# Editing a nanobody against SigJ

The target is the ECF RNA polymerase sigma factor SigJ from Streptomyces.

Target sequence, possibly a single domain of the protein: MSKVEEFEELRPLLFSIAYRILGSVGEAEDAVQETWLRFDTSATRPVSAKGFLSATVTRIAIDVLRSARVRREKYVGPCCPSRS

Starting nanobody, numbered sequentially rather than by an antibody scheme: QVQLQESGGGLVQAGGSLRLSCVASGRIDSDNVLVWFRQAPGKERKFVAAILDGELFYAESVKGRFTISRDNAKNTVHLQMNSLKPEDTAVYYCHSLNLESGEDYWGKGTQVTVSS

Structure prediction before any mutation:
């Protein structure tokens, strides 16, 4: 399975993780995209792609969440993406 | 199904300390991220702190005052809250997100009230 195929298989999980943390479709999509960039260009060879990707998207989402500027948007909650 | 129970909330004077605990009935380890949120009356739920496989994250408003930690032997995550301020008054929720399944679980919350 190619790196791209592996990522695309996991994308729904990664989006779900990011969305449950961020509550915003756009921010969750951005976090997933940034996760791909780190995976694609990583010098580190993870033991588990799923473990690496899910941890990476989580860290990115938390970093976004703890920024004061991003917290100004109203969260819908950890359900139902608003788009995509 | 994982069940989460928070404890350690209460009434404390400004400048005081509290230690919150979140105990899980199922395994919480590197496959889970544990996040503390808080919700003040009439306000949106906000991020407080998180722990992911030993990596620690804090909201800017609590950095330097709160410390999140994990006790793997007891399947418990703690939030040590020092130098408490009235604006820290909220219901504190722990949230566990399983990174293998994408399933999440919420505790019922514990009230923290900081009087001036």
């Amino acid at each position: 399975m190619s790196k791209v195929e592996e990522f695309e298989e996991l994308r729904p999980l990664l989006f779900s993780i990011a969305y449950r943390i961020l509550g915003s479709v756009g921010e969750a999509e951005d976090a997933v995209q940034e996760t791909w960039l780190r995976f694609d260009t990583s010098a580190t060879r993870p033991v588990s792609a799923k473990g690496f990707l899910s941890a990476t998207v989580t860290r990115i989402a938390i970093d976004v969440l703890r920024s004061a500027r991003v917290r100004r948007e109203k969260y819908v909650g950890p359900c139902c993406p608003s788009r995509s | 199904q994982v069940q989460l129970q928070e404890s350690g909330g209460g009434l404390v004077q400004a400048g005081g300390s509290l230690r919150l605990s979140c105990v899980a009935s199922g395994r919480i380890d590197s496959d889970n991220v544990l996040v503390w949120f808080r919700q003040a009356p009439g306000k949106e739920r906000k991020f407080v702190a998180a722990i992911l496989d030993g990596e620690l994250f804090y909201a800017e408003s609590v950095k330097g005052r709160f410390t999140i930690s994990r006790d793997n032997a007891k399947n418990t995550v703690h939030l040590q809250m020092n130098s408490l301020k009235p604006e820290d008054t909220a219901v504190y929720y722990c949230h566990s997100l399983n990174l293998e399944s994408g399933e999440d679980y919420w505790g019922k919350g514990t009230q923290v009230t900081v009087s001036s």

All structures and outcomes here are computed predictions that have not been tested by experiment.

## The CDR loops and the target's helices

Q: Step 1 edits the binder's Ala50 to Gly and Asp104 to Lys. In the starting design, which serves as the reference, Ala50 in CDR2 grazes target Ile62, and Asp104 in CDR3 forms a salt bridge with target Arg20. Do these edits damage predicted binding?

A: They do, severely. The variant has no reliable placement on the target. Lysine puts a positive charge where an acid paired with Arg20, so repulsion is a likely cause. Glycine may also loosen CDR2, and the two effects cannot be separated.

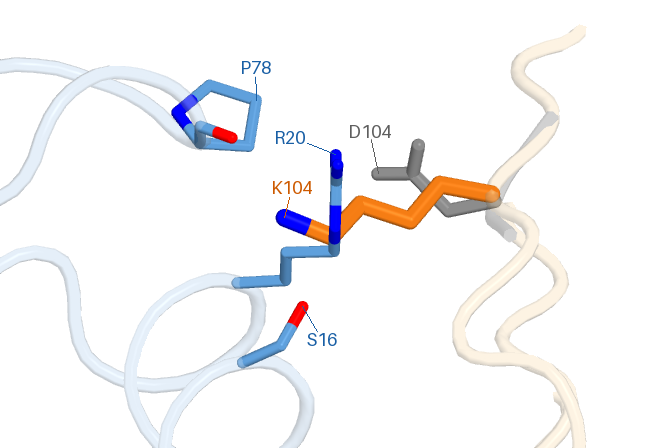
Asp104 to Lys is overlaid on the reference pose near target Ser16, Arg20 and Pro78, with the old side chain gray, the new one orange and target residues blue. Throughout, dashed lines are the polar contacts of just the one model drawn; only those that persist from model to model count as bonds in the text.

Q: Step 2 edits the binder's Glu55 to Tyr and Asp104 to Trp. Each acid lies against a target arginine and pairs with its charge, Glu55 with Arg59 and Asp104 with Arg20. What's the verdict?

A: Unfavourable, with much weaker predicted binding and no dependable pose. Aromatic rings can stack on arginine, but here they apparently cannot replace the lost charge pairing. Either edit, or both, could be responsible.

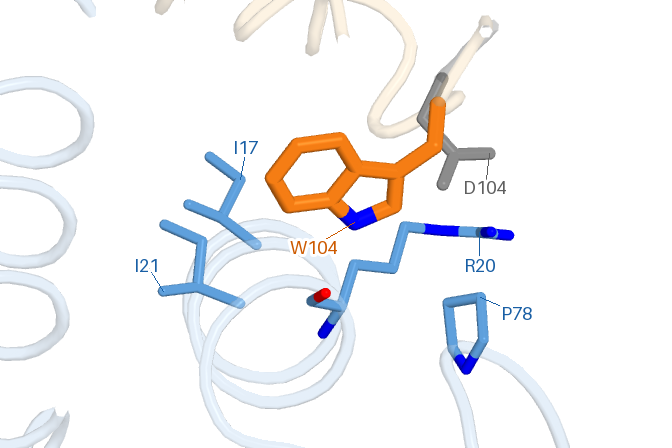
Asp104 to Trp is overlaid on the reference pose beside target Ile17, Arg20, Ile21 and Pro78.

Q: Step 3 edits the binder's Leu97 to Asn. This CDR3 leucine nestles against target Ile17, Arg20 and Ile21. Is the variant predicted to hold the target more tightly?

A: Seemingly not; its modelled grip loosens greatly, and no clear binding arrangement emerges. The isoleucines and the carbon stem of the arginine offer a greasy surface, which a small polar amide probably covers poorly.

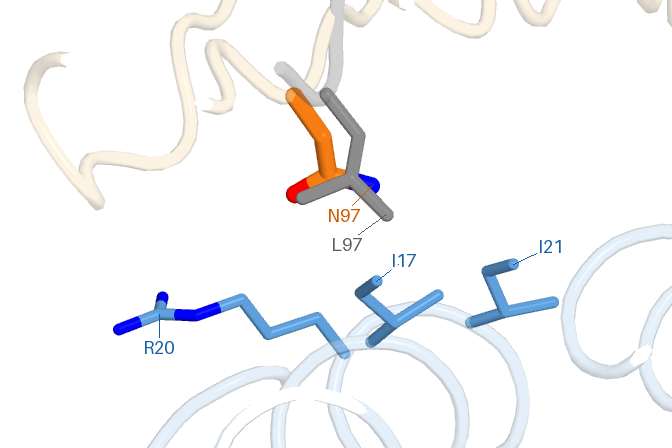
Leu97 to Asn is overlaid on the reference pose with target Ile17, Arg20 and Ile21.

Q: Step 4 edits the binder's Leu97 to Gln, again replacing the side chain that meets target Ile17, Arg20 and Ile21. Verdict?

A: Highly detrimental in the prediction. Gln97 keeps only Ile17, and the binder shifts. Its Leu52 leaves target Ala55, and its Gly102 loses a backbone hydrogen bond to target Arg20. Since amides of both lengths fare badly, the likely requirement is nonpolar character as well as reach.

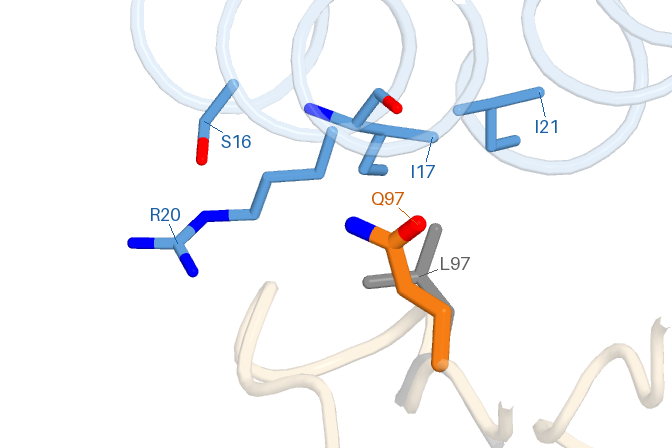
Leu97 to Gln is shown with target Ser16, Ile17, Arg20 and Ile21.

Q: Step 5 edits the binder's Leu99 to Pro, in CDR3, where the leucine rests on target Ile17 and Ser54. Where does the variant land relative to the reference?

A: Far below it in predicted binding. Pro99 makes a backbone hydrogen bond to Ser54 but gives up Ile17. The pose moves, and binder Leu52, Leu97 and Glu100 lose their packing against target Ala55, Ile21 and Lys50, respectively. Proline probably both removes useful hydrophobic reach and constrains the loop in an unsuitable shape.

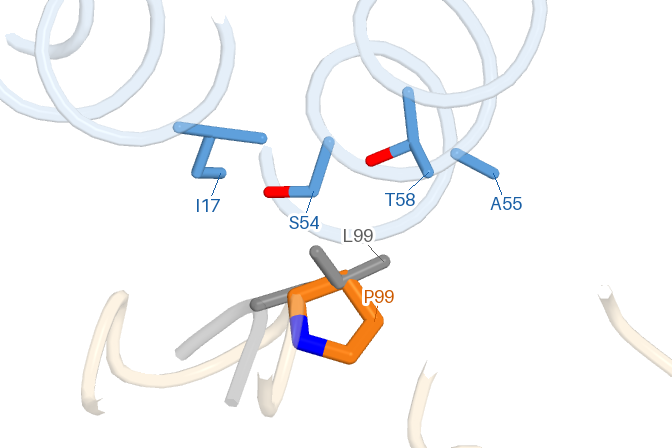
Leu99 to Pro is shown with target Ile17, Ser54, Ala55 and Thr58.

Q: Step 6 edits the binder's Phe57 to Asp and Gly102 to Asn. Phe57 in CDR2 lies across target Arg59 and Ile62, while the backbone of Gly102 in CDR3 hydrogen-bonds to target Arg20. Does the pair damage modelled binding?

A: It does; predicted binding suffers badly, and the pose becomes uncertain. An acid near Arg59 may look attractive, but aspartate cannot cover Ile62 as a ring does. Asparagine might also crowd CDR3, so neither edit can be singled out.

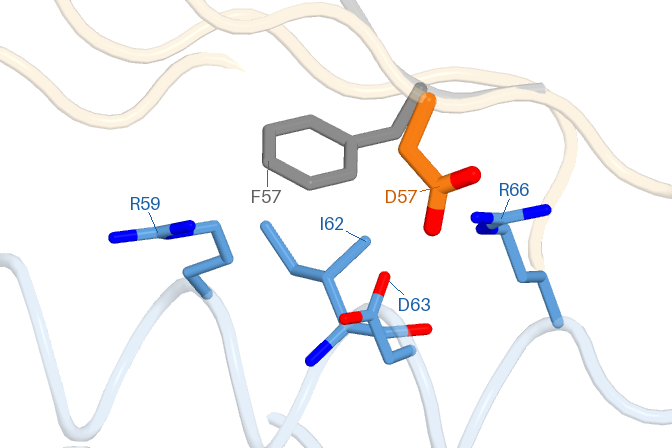
Phe57 to Asp is overlaid on the reference pose near target Arg59, Ile62, Asp63 and Arg66.

Q: Step 7 edits the binder's Leu52 to Phe, at a CDR2 position touching target Ala55 and Thr58. What's the verdict on the ring?

A: Neutral. Predicted binding is essentially unchanged, and the reference stays. Phe52 keeps both contacts and also reaches target Arg59. Elsewhere, binder Glu44 and Glu100 stop packing against target Lys74 and Lys50, respectively, so gains and losses may cancel.

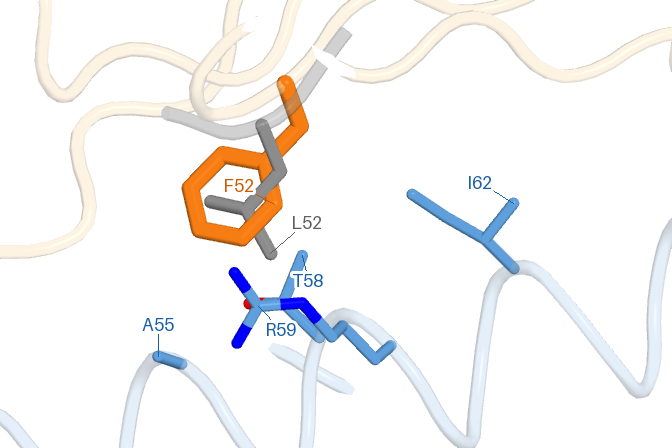
Leu52 to Phe is shown with target Ala55, Thr58, Arg59 and Ile62.

Q: Step 8 edits the binder's Glu55 to Ala and Gly102 to Glu. Glu55 has a salt bridge with target Arg59, and Gly102 a backbone hydrogen bond to target Arg20. Is this variant expected to hold on more tightly?

A: Seemingly not; its computed grip is far looser, with no trustworthy pose. Alanine removes the charge that suits Arg59, while glutamate adds a long, charged side chain where there was none. Either could explain the loss.

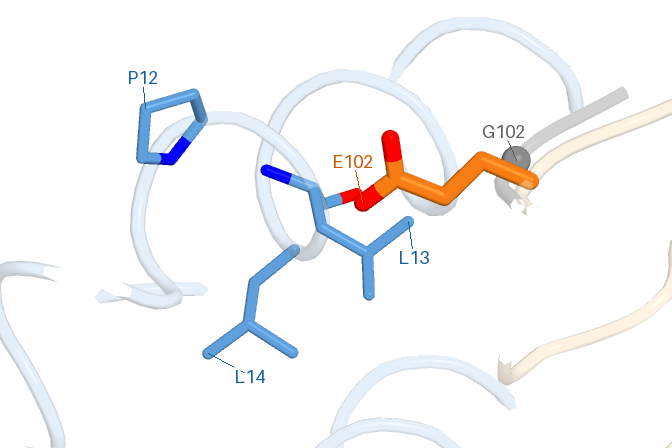
Gly102 to Glu is overlaid on the reference pose near target Pro12, Leu13 and Leu14.

Q: Step 9 edits the binder's Phe57 to Ile, replacing the ring that covers target Arg59 and Ile62. Verdict?

A: Detrimental to predicted binding. Ile57 retains Ile62 and meets target Arg66 in place of Arg59. The binder shifts, parting its Glu44 from target Lys74 and its Leu52 from target Ala55. Being hydrophobic seems insufficient here: a flat ring probably fits this arginine-flanked surface better than a branched chain.

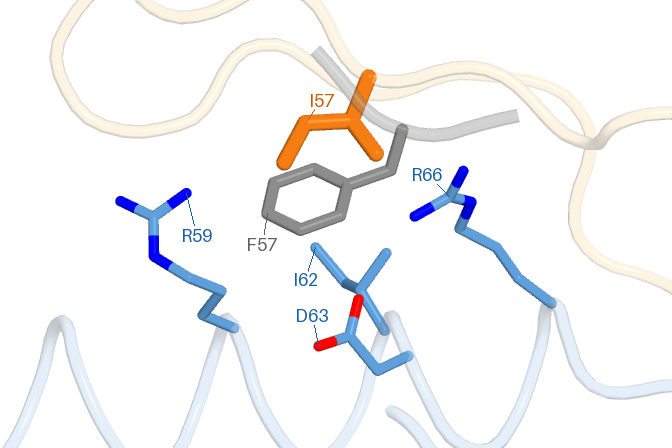
Phe57 to Ile is shown with target Arg59, Ile62, Asp63 and Arg66.

Q: Step 10 edits the binder's Val33 to Ser and Leu52 to Met. Val33 in CDR1 sits against target Thr58, and Leu52 against target Ala55 and Thr58. Where does this variant land relative to the reference?

A: Far below it, as modelled. Met52 keeps leucine's contacts and adds target Arg59, but Ser33 only brushes Thr58, and binder Leu99 comes away from target Ile17. Losing valine's nonpolar cover of Thr58 is a plausible cause, though neither edit is tested alone.

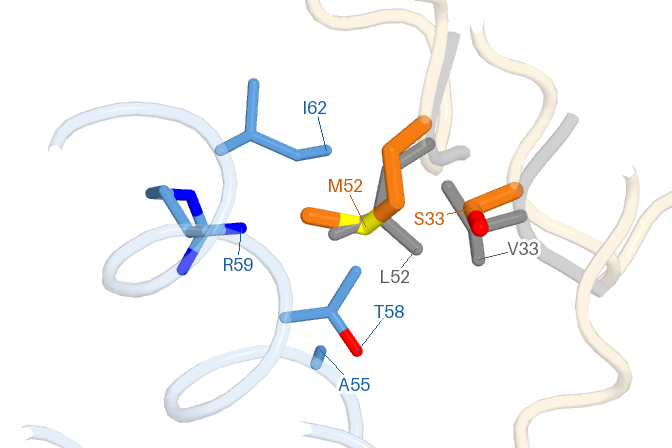
Leu52 to Met and Val33 to Ser are shown with target Ala55, Thr58, Arg59 and Ile62.

Q: Step 11 edits the binder's Leu52 to Phe and Phe57 to Tyr. Leu52 touches target Ala55 and Thr58, and Phe57 touches target Arg59 and Ile62. Do these edits damage predicted binding?

A: They don't; predicted binding improves, and both are carried forward in a new reference. Phe52 adds Arg59 to its contacts, while Tyr57 lies on Ile62 and target Arg66. Binder Asp53 gains a salt bridge with Arg59, although binder Glu44 and Glu100 lose their packing on target Lys74 and Lys50.

Phe52 alone is neutral in step 7, so the gain points to tyrosine or to the combination. Tyrosine keeps the flat ring and adds a hydroxyl, which may suit the polar surroundings of Arg66.

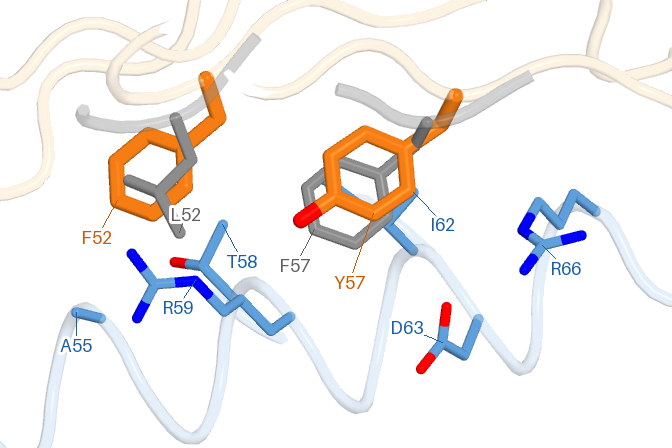
Leu52 to Phe and Phe57 to Tyr are shown with target Ala55, Thr58, Arg59, Ile62, Asp63 and Arg66.

## The CDR3 tip and CDR1

Q: Step 12 edits the binder's Gly102 to Ala. In the current reference, this glycine's backbone hydrogen-bonds to target Ser16. What's the verdict on adding a methyl group?

A: Favourable: predicted binding improves, and Ala102 joins Phe52 and Tyr57 in the reference. The alanine rests against target Ser16 and Ile17. It probably fills a small space and may steady the loop, since alanine has less backbone freedom than glycine. The larger, polar Asn and Glu appear here only in poorly faring double edits, which fits a preference for a small side chain without proving it.

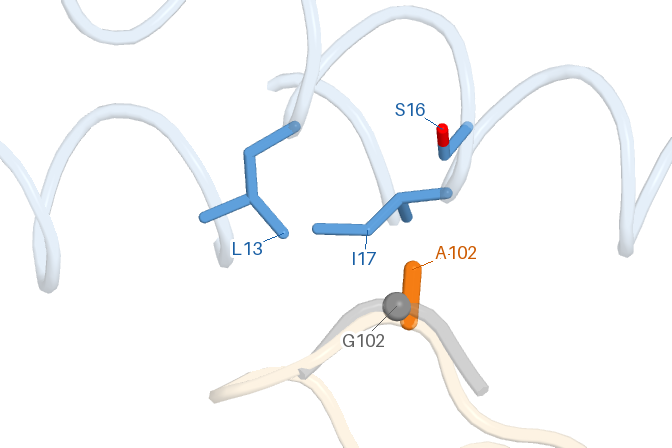
Gly102 to Ala is shown with target Leu13, Ser16 and Ile17.

Q: Step 13 edits the binder's Ser101 to Thr, at a CDR3 position that just skims target Leu13. Is the variant predicted to hold on more tightly?

A: Seemingly not; its modelled grip stays similar, and the edit is not kept. Thr101 still only skims Leu13, so the extra methyl apparently finds little to cover. Binder Glu100 loses its backbone hydrogen bond to target Lys50 without an evident cost.

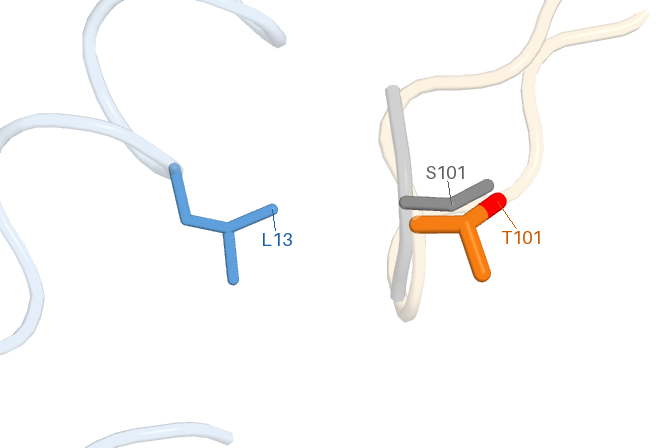
Ser101 to Thr is shown near target Leu13, with the reference binder overlaid on the new pose.

Q: Step 14 edits the binder's Asp31 to Ser, at a CDR1 position with no lasting target contact. Verdict?

A: Neutral in the prediction, so the reference stands. Ser31 does not engage the target either, which probably explains why removing this charge matters little.

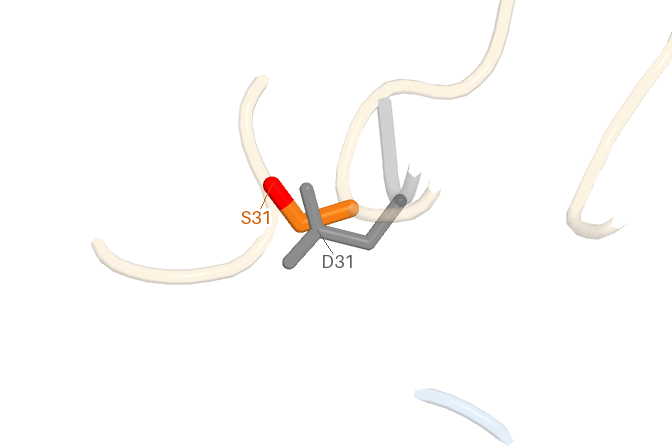
Asp31 to Ser is shown with the reference binder overlaid on the new pose and no target residue near enough to draw.

Q: Step 15 edits the binder's Asp31 to Ser and Glu100 to Asp. Asp31 has no regular partner, whereas Glu100 in CDR3 holds target Lys50 through a salt bridge and a backbone hydrogen bond. Where does the variant land relative to the reference?

A: On par in predicted binding, and neither edit is adopted. Ser31 stays free of the target, and the shorter Asp100 keeps the backbone bond but loses the salt bridge. With Ser31 neutral alone, that bridge appears dispensable, perhaps because water competes well for its charges.

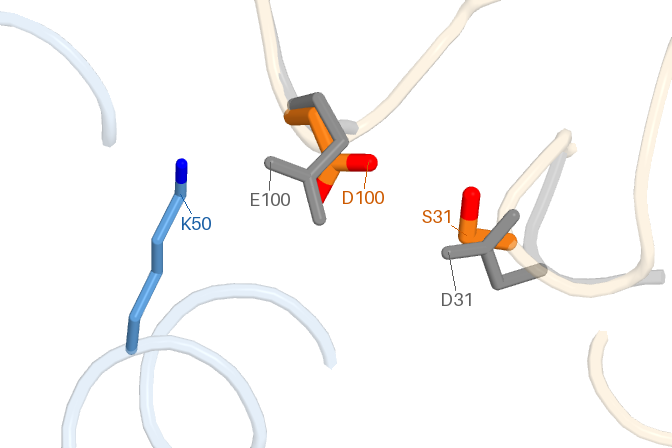
Glu100 to Asp and Asp31 to Ser are shown with target Lys50, with the reference binder overlaid on the new pose.

## Along CDR2 and CDR3

Q: Step 16 edits the binder's Leu56 to Thr. This CDR2 residue lies between two interface positions but has no consistent target contact itself. Does the edit damage predicted binding?

A: It doesn't; predicted binding is stable, and the reference is retained. Thr56 also stays clear of the target, probably pointing away from it. Binder Trp106 picks up a contact with target Pro78, to no evident benefit.

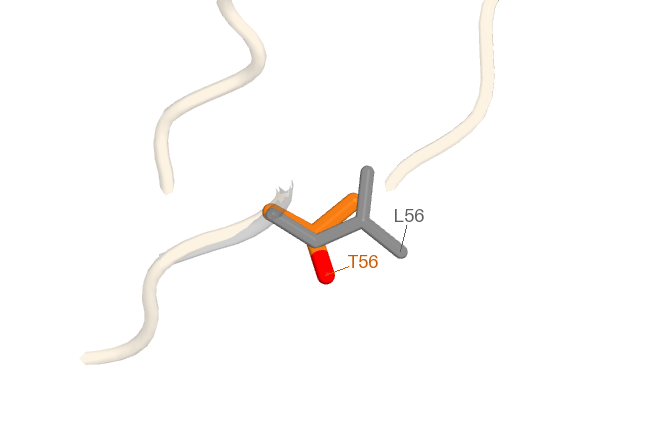
Leu56 to Thr is shown with the reference binder overlaid on the new pose and no target residue within drawing range.

Q: Step 17 edits the binder's Glu103 to Asp, shortening a CDR3 acid that has no settled partner on the target. What's the verdict?

A: Neutral. Computed binding is about the same, and the edit is left behind. Asp103 finds no partner either, although binder Ala102 gains a backbone hydrogen bond to target Arg20. Keeping the same charge at a noncontacting position probably disturbs little.

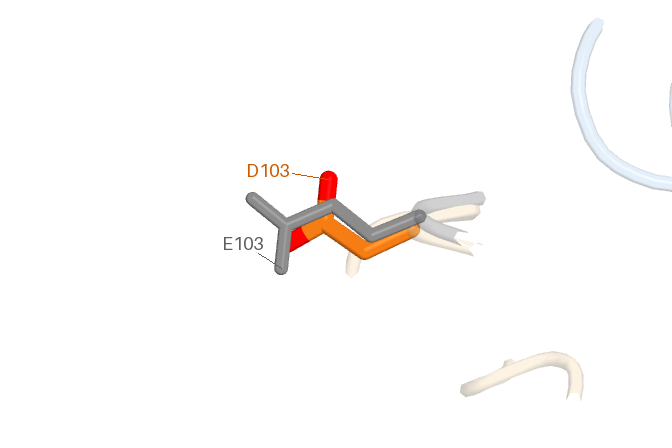
Glu103 to Asp is shown with the reference binder overlaid on the new pose and no target residue close enough to include.

Q: Step 18 edits the binder's Asp53 to Ala, replacing a CDR2 acid that forms a salt bridge with target Arg59. Is this variant expected to hold the target more tightly?

A: Seemingly not; its predicted grip stays similar, and the reference keeps Asp53. Ala53 hardly reaches Arg59. Binder Glu55 may already satisfy that arginine's charge, and the result suggests that the Asp53 bridge is not the main source of the gain in step 11.

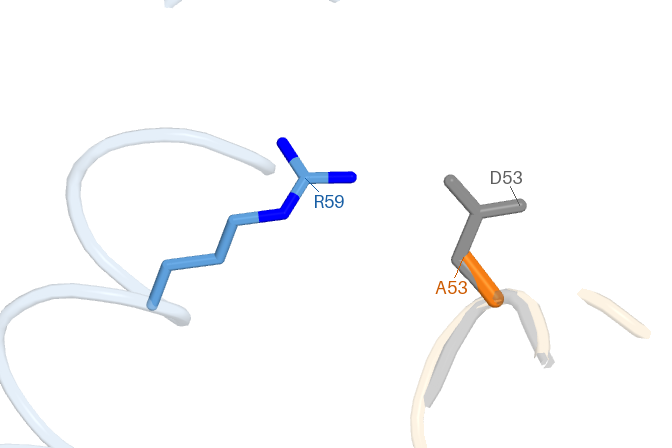
Asp53 to Ala is shown with target Arg59.

## The whole interface

The best design overall comes from step 12. It carries Leu52 to Phe, Phe57 to Tyr and Gly102 to Ala, and is predicted to bind better than the starting nanobody, with a confidently modelled interface.

Final sequence: QVQLQESGGGLVQAGGSLRLSCVASGRIDSDNVLVWFRQAPGKERKFVAAIFDGELYYAESVKGRFTISRDNAKNTVHLQMNSLKPEDTAVYYCHSLNLESAEDYWGKGTQVTVSS

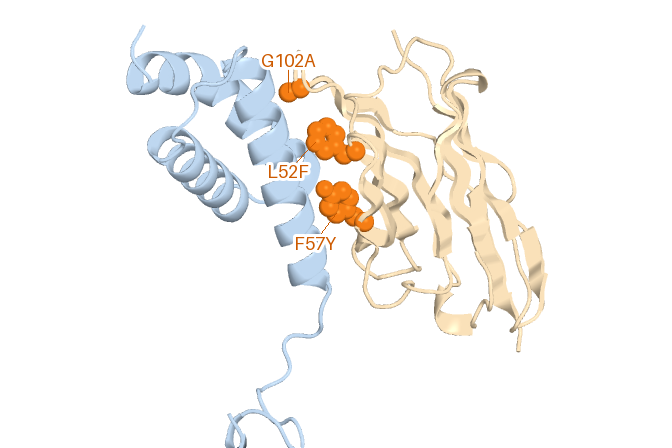
The whole final complex shows the target in pale blue and the binder in pale orange, with side chains that differ from the start as orange spheres.

The predictions favour a binder that covers nonpolar patches on the target's helices and places acids beside Arg20 and Arg59. In CDR3, that means hydrophobic Leu97 against target Ile17, Arg20 and Ile21, Leu99 against Ile17 and Ser54, and a small Ala102 against Ser16 and Ile17. In CDR2, they favour an aromatic residue at 57, best as tyrosine on target Ile62 and Arg66, paired with Phe52 across target Ala55, Thr58 and Arg59. Binder Val33 also covers Thr58, and framework Phe37 and Phe47, which go untested, rest on target Leu65.

Among the binder's acids, Asp104 facing Arg20 and Glu55 facing Arg59 look worth keeping, though the evidence comes only from double edits. The salt bridges of binder Asp53 and Glu100 each appear optional, and positions 31, 56, 101 and 103 accept the edits tried without gain.

The predictions disfavour a polar amide at binder position 97, proline at 99 and loss of the ring at 57. With less certainty, they also argue against serine at 33, larger polar side chains at 102 and removal of the negative charge at 55 or 104.